The target is the FlgN protein from Methylocapsa palsarum.

Target sequence: MWNDRDTEANAAQGELRIILNAFINSVERLEEVLEHETILLKQHKPIALYDFNHKKSHGLLEFSRAMIALRALDPAAADSTANAPLIRLRSKLNENLTILQTHLEAVGAVAASIARAIQEHDSDGTYSQSINTNGRQR

Starting binder sequence: MSEEKKKKKKKSLEEKLEILKILGEIVYLNIVLTIIIIIILNSDDDKDDEDEIIKLFKKYKKLEKKFKKSKKIIKLLKEEFEE

Every structure and every effect on binding described here is a computational prediction, not a measurement.

The first candidate carries I40F, and its predicted binding to the target stays level. Ile40, in the binder's first helix, rests against the target's Phe63. The larger phenylalanine keeps that contact and also reaches Ser64 and Met67, but the binder's Ile36 loses touch with the target's Leu60. The gain and loss may offset each other, and the starting design remains the parent sequence.

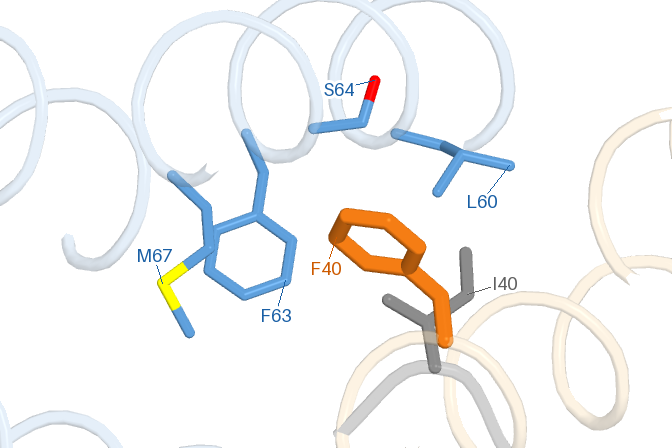
The I40F replacement, with the old side chain in gray, the new one in orange, and target residues Leu60, Phe63, Ser64 and Met67 in blue. These views use one predicted model apiece and draw its polar contacts as dashes; the text counts only contacts that most of the models share.

For the I38M candidate, predicted affinity is similar to that of the parent sequence. The binder's Ile38 lies against the target's Leu93, and the longer, more flexible methionine spans both Leu93 and Leu97. Either nonpolar side chain appears to suit this leucine surface, and Ile38 stays.

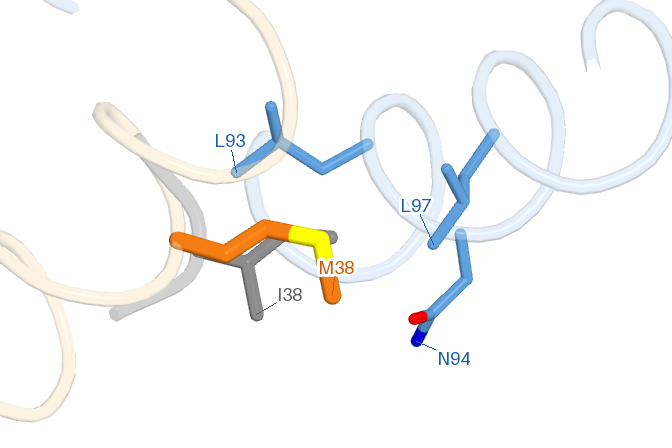
The I38M replacement near target residues Leu93, Asn94 and Leu97.

With K6I, L29K, I73L and E80L together, the binding prediction is unchanged. Like the lysine before it, Ile6 meets the target's His121, but without a charge it cannot keep the salt bridge to Asp124. Lys29 settles against the target's Asn53, which leucine only grazed. Positions 73 and 80, in the binder's second helix, make no lasting contact before or after. The salt bridge seems dispensable in this combination, and none of the replacements is kept.

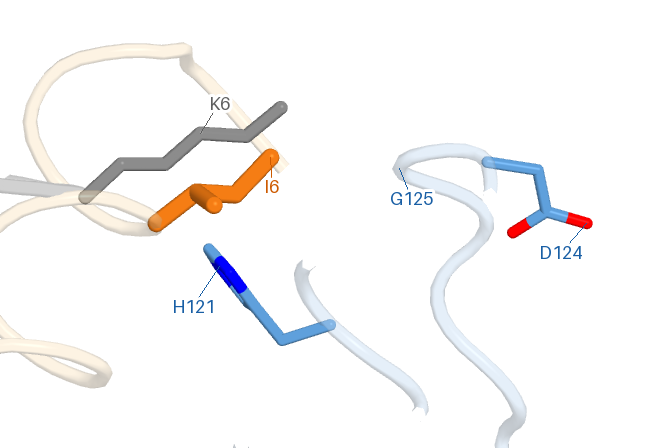
The K6I replacement near target residues His121, Asp124 and Gly125.

A binder with L17H, I36R, D45Y and F81W is expected to bind less avidly than the parent sequence. The binder's Leu17 sits on a nonpolar patch formed by the target's Ala111, Ala115 and Ile118. Histidine trades Ile118 for Ile114 and brings polar atoms onto that patch, while Arg36 puts a charged side chain against the target's Leu60. Tyr45 gives up a salt bridge to the target's Arg71 for a backbone hydrogen bond to it and packing against Ser64 and Ile68. Trp81 newly touches the target's Pro46.

Placing polar groups against nonpolar surface costs them their hydrogen bonds to water, which plausibly explains the decline. The lost salt bridge could also contribute, and no single replacement can be blamed. All four are discarded.

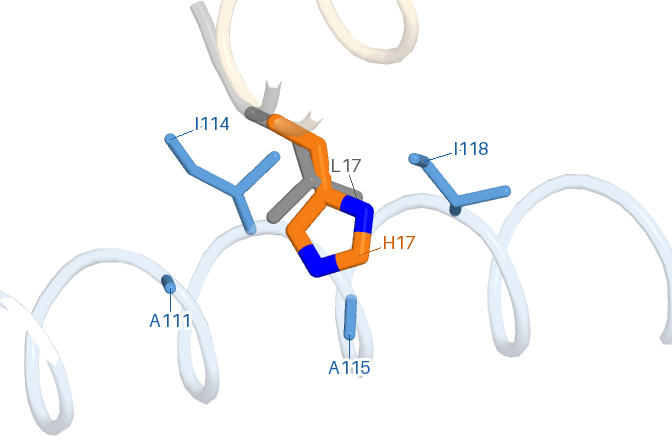
The L17H replacement near target residues Ala111, Ile114, Ala115 and Ile118.

Predicted binding is preserved under K9Y, K10Q, Y28I and E64A. Tyr9 reaches the target's His121, where lysine had no steady partner. Gln10 hydrogen-bonds to the same histidine but forfeits the salt bridge from Lys10 to the target's Asp122. Ile28 sits more closely against the target's Leu104 than tyrosine did, and binder position 64 stays clear of the interface. These exchanges bring no net benefit, so the parent sequence stands.

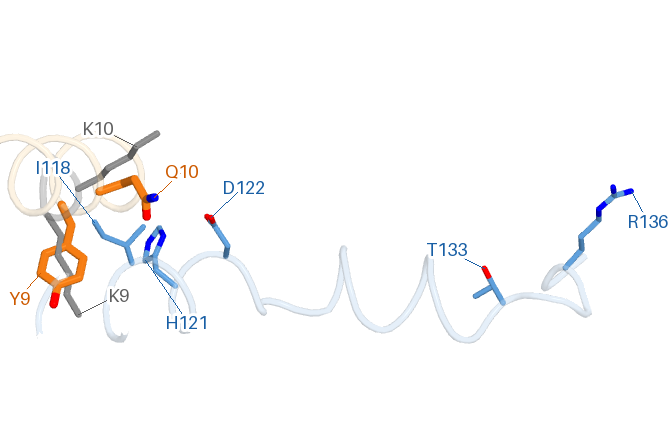
The K10Q and K9Y replacements near target residues Ile118, His121 and Asp122.

Given K62R, computed binding holds level. Neither lysine nor arginine at this position in the binder's second helix maintains contact with the target, and the positive charge is conserved. A few contacts change elsewhere without altering the outcome, and Lys62 is retained.

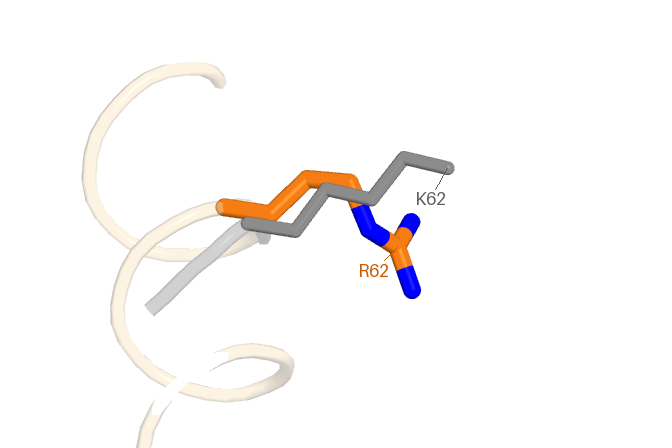
The K62R replacement, with no target residue close enough to be drawn.

The L13M candidate has a predicted affinity close to that of the parent sequence. The binder's Leu13 covers the target's Ile114, Ala117 and Ile118, whereas methionine covers only the latter two. Its similar size and nonpolar character probably make it an adequate substitute, but it is not adopted.

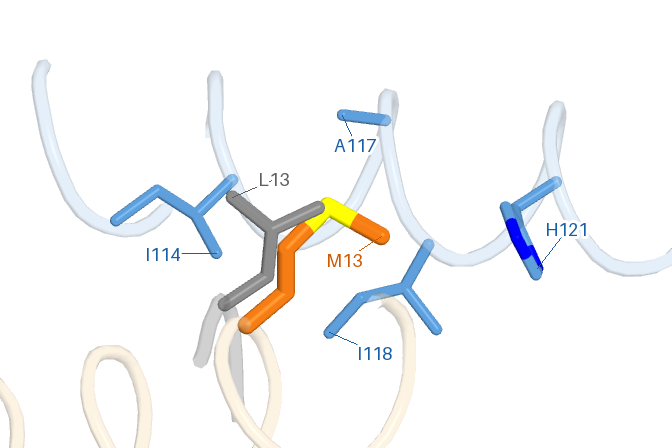
The L13M replacement near target residues Ile114, Ala117, Ile118 and His121.

With K9L, I26Q, N30G and E80L, the binding prediction improves on the parent sequence. Gln26 preserves the isoleucine's packing against the target's Leu49 and Tyr50 and its backbone hydrogen bond to Asn53, and adds a further hydrogen bond to Asn53. Glutamine suits such a mixed site because it has a short nonpolar stem and a polar tip. At binder position 30, asparagine had hydrogen-bonded to the target's Glu37, Asn53 and Lys56 and touched Leu100. Glycine, having no side chain, makes only backbone hydrogen bonds, to Asn53 and Lys56. Leu9 merely brushes the target's His121, and Leu80 has no steady contact.

The added hydrogen bond may help, or removing the asparagine may let the helices fit together more comfortably. The effects cannot be separated, and all four replacements enter the new parent sequence.

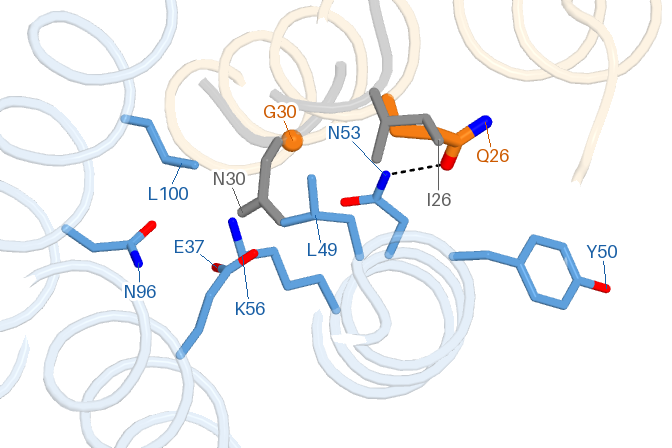
The N30G and I26Q replacements near target residues Glu37, Leu49, Tyr50, Asn53, Lys56 and Leu100.

A binder with I40Y should, by prediction, bind about as avidly as the new parent sequence. Here the binder's Ile40 touches the target's Leu60, Phe63 and Ser64, and tyrosine keeps only the latter two. As with phenylalanine, an aromatic ring fits but displaces the binder's Ile36 from Leu60 and offers no evident advantage. Isoleucine stays.

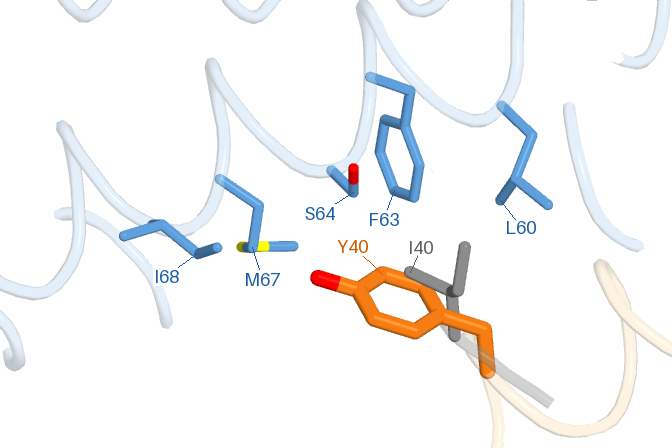
The I40Y replacement near target residues Leu60, Phe63, Ser64 and Met67.

Under Q26L, V27L, D45S and S70N, modelled binding is maintained. Leu26 still lies against the target's Leu49 and Tyr50 but lacks the glutamine's extra hydrogen bond to Asn53. The binder's Val27 touches the target's Leu100 and Leu104, while the longer leucine leaves Leu100 and spreads over Leu49, His103, Leu104 and Val107. Ser45 hydrogen-bonds to the target's Arg71, which the aspartate rested against, and binder position 70 has no lasting contact. Either the hydrogen bond from Gln26 matters little or the other changes compensate for it. This candidate is set aside.

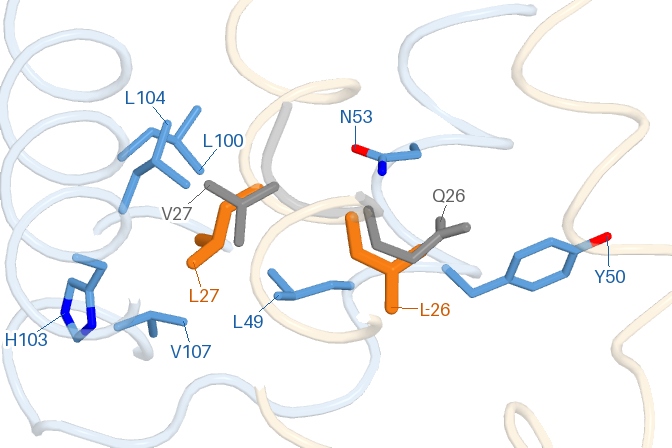
The V27L and Q26L replacements near target residues Leu49, Tyr50, Asn53, Leu100, His103, Leu104 and Val107.

Predicted binding stays level given Y60M. The binder's Tyr60, in the second helix, only skims the target's Asn53 and Ser57, and methionine makes no steady contact at all. So marginal a contact probably contributes little, and the parent sequence is unchanged.

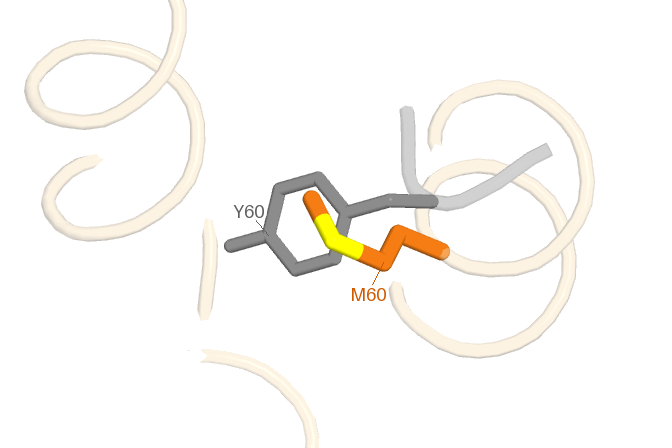
The Y60M replacement, with the old binder laid onto the new pose and no target residue close enough to be drawn.

For the candidate combining E3W, I40N, F57S and I74V, computed affinity is similar to that of the parent sequence. Asn40 leaves the target's Leu60 but still touches Phe63 and forms a hydrogen bond to Ser64, so a polar side chain can find a partner here. Shrinking the binder's Phe57 to serine removes its packing against the target's Leu60 and Leu61. Binder positions 3 and 74 remain out of contact. The ring at position 57 appears inessential in this setting, but none of these replacements is carried forward.

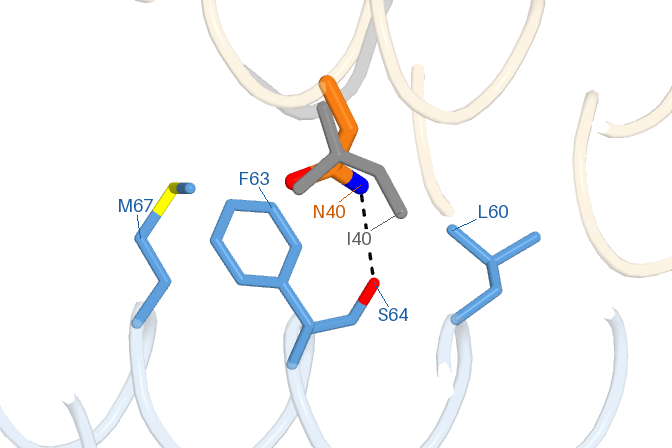
The I40N replacement near target residues Leu60, Phe63, Ser64 and Met67.

With F57Y alone, the binding prediction is unchanged. Tyrosine keeps the phenylalanine's contact with the target's Leu60 but not with Leu61, and the binder's Ile40 slips off Leu60. Together with the serine result, this suggests that binder position 57 contributes little in this pose. Phe57 is retained.

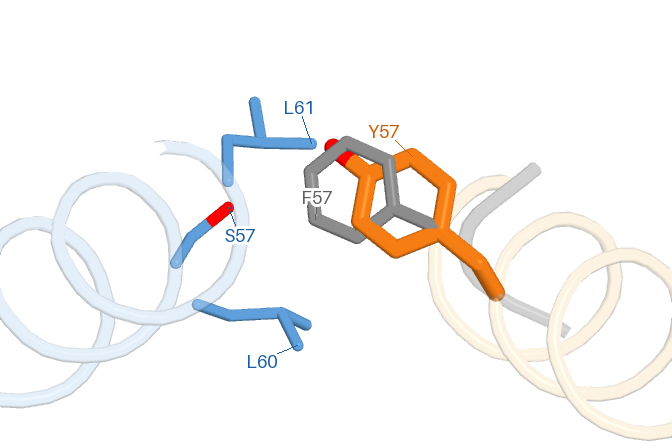
The F57Y replacement near target residues Ser57, Leu60 and Leu61.

A binder with E14Q is expected to bind as avidly as the parent sequence. Both glutamate and glutamine at this first-helix position make only glancing contact with the target's Ile118. The charge has no salt bridge to lose, which probably explains why removing it matters so little. Glu14 stays.

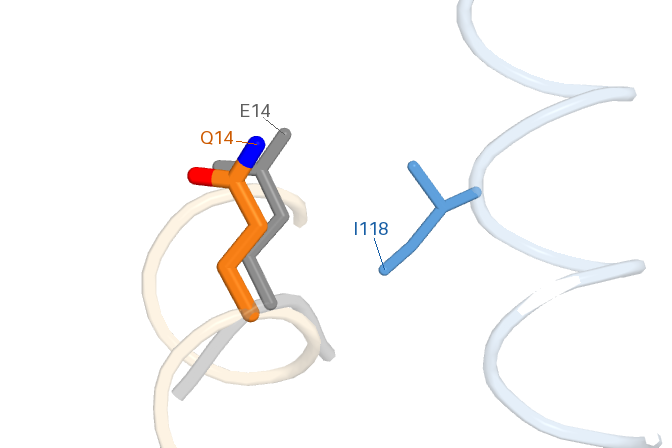
The E14Q replacement near target residue Ile118.

Under G24N, predicted binding is improved. Gly24, in the binder's first helix, scarcely reaches the target's Leu104 and Val107, whereas asparagine rests against Val107. The binder also shifts its pose. Its Leu29 now meets the target's Asn53, its Ile31 reaches Leu97, and its Asp44 forms a salt bridge with Arg71. Near the binder's N-terminus, Lys6 loses its backbone hydrogen bond to the target's His121, and Lys10 leaves both His121 and Asp122.

This replacement is made alone, so the gain belongs to it, although the mechanism is uncertain. Asparagine makes no hydrogen bond to the target here, and it may act by filling space and favoring a different seating of the helix. This candidate becomes the parent sequence.

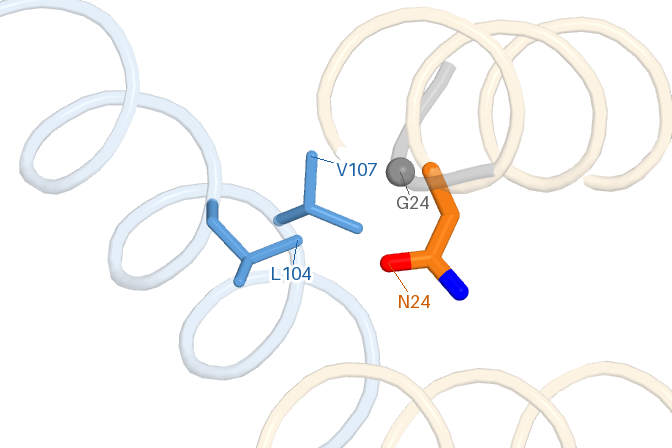
The G24N replacement near target residues Leu104 and Val107.

Given D46E, computed binding stays level. Position 46 lies in a loop of the binder, and neither aspartate nor the longer glutamate holds a contact with the target. With the charge conserved there is little reason to expect a difference, and Asp46 is kept.

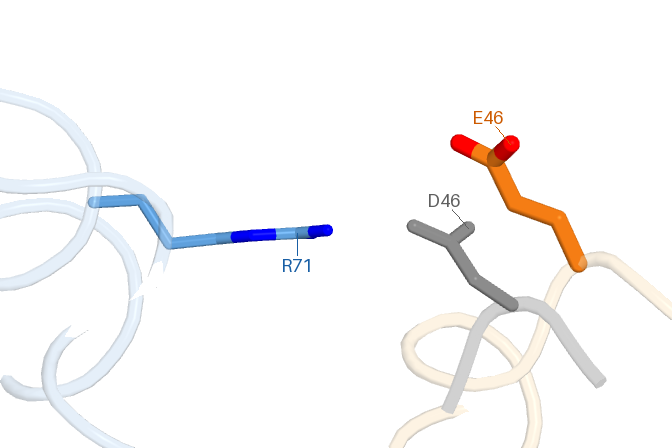
The D46E replacement near target residue Arg71.

The best design overall carries K9L, G24N, I26Q, N30G and E80L. Its predicted binding is far better than that of the starting design, and its interface is modelled with confidence.

Final binder sequence: MSEEKKKKLKKSLEEKLEILKILNEQVYLGIVLTIIIIIILNSDDDKDDEDEIIKLFKKYKKLEKKFKKSKKIIKLLKELFEE

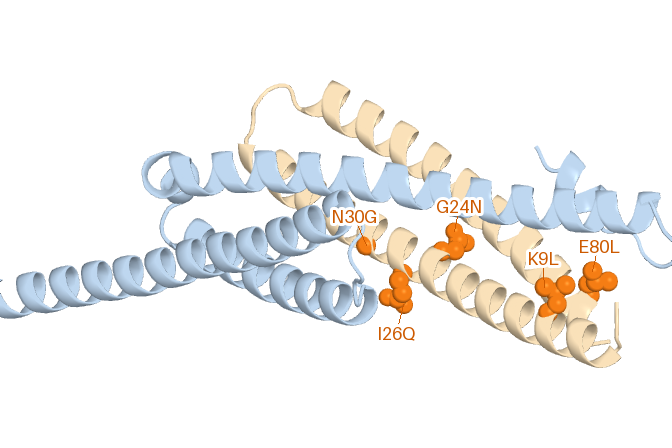
The whole final complex, with the target in pale blue, the binder in pale orange, and side chains that differ from the start as orange spheres.

For this target, the predictions favor a long helix with a largely nonpolar face. The binder's Leu20 and Leu23 cover the surface around the target's Val107, while Val27, Ile31, Ile35 and Ile38 follow the target's row of Leu104, Leu100, Leu97 and Leu93. Binder residues Ile36, Ile37, Ile40 and Leu41 cover the target's Leu60 and Phe63. In the final pose, the binder's second helix adds Leu63 and Phe67 against the target's Leu104, Ile73 against Ala111, Leu77 against Ile114 and Ala115, and Leu80 against Ile118 and Ile131. Many of these positions are never varied, so their importance is inferred from contacts alone.

Polar groups are favored where the target offers partners. The binder's Thr34 hydrogen-bonds to the target's Lys56 and Asn96, its Asn42 bonds to Arg90, and its Asp44 and Lys66 pair with Arg71 and Glu105, respectively. The clearest single preference is asparagine over glycine at binder position 24. Glutamine at 26 and glycine at 30, both facing the target's Asn53, are supported only as part of a group.

The predictions show no reward for extra bulk at binder position 40, which tolerates both aromatic and polar side chains, or for conservative replacements outside the interface. They caution against polar or charged side chains on the target's nonpolar patches, as with histidine at binder position 17 and arginine at 36, although that evidence comes from a candidate that also carries two other replacements.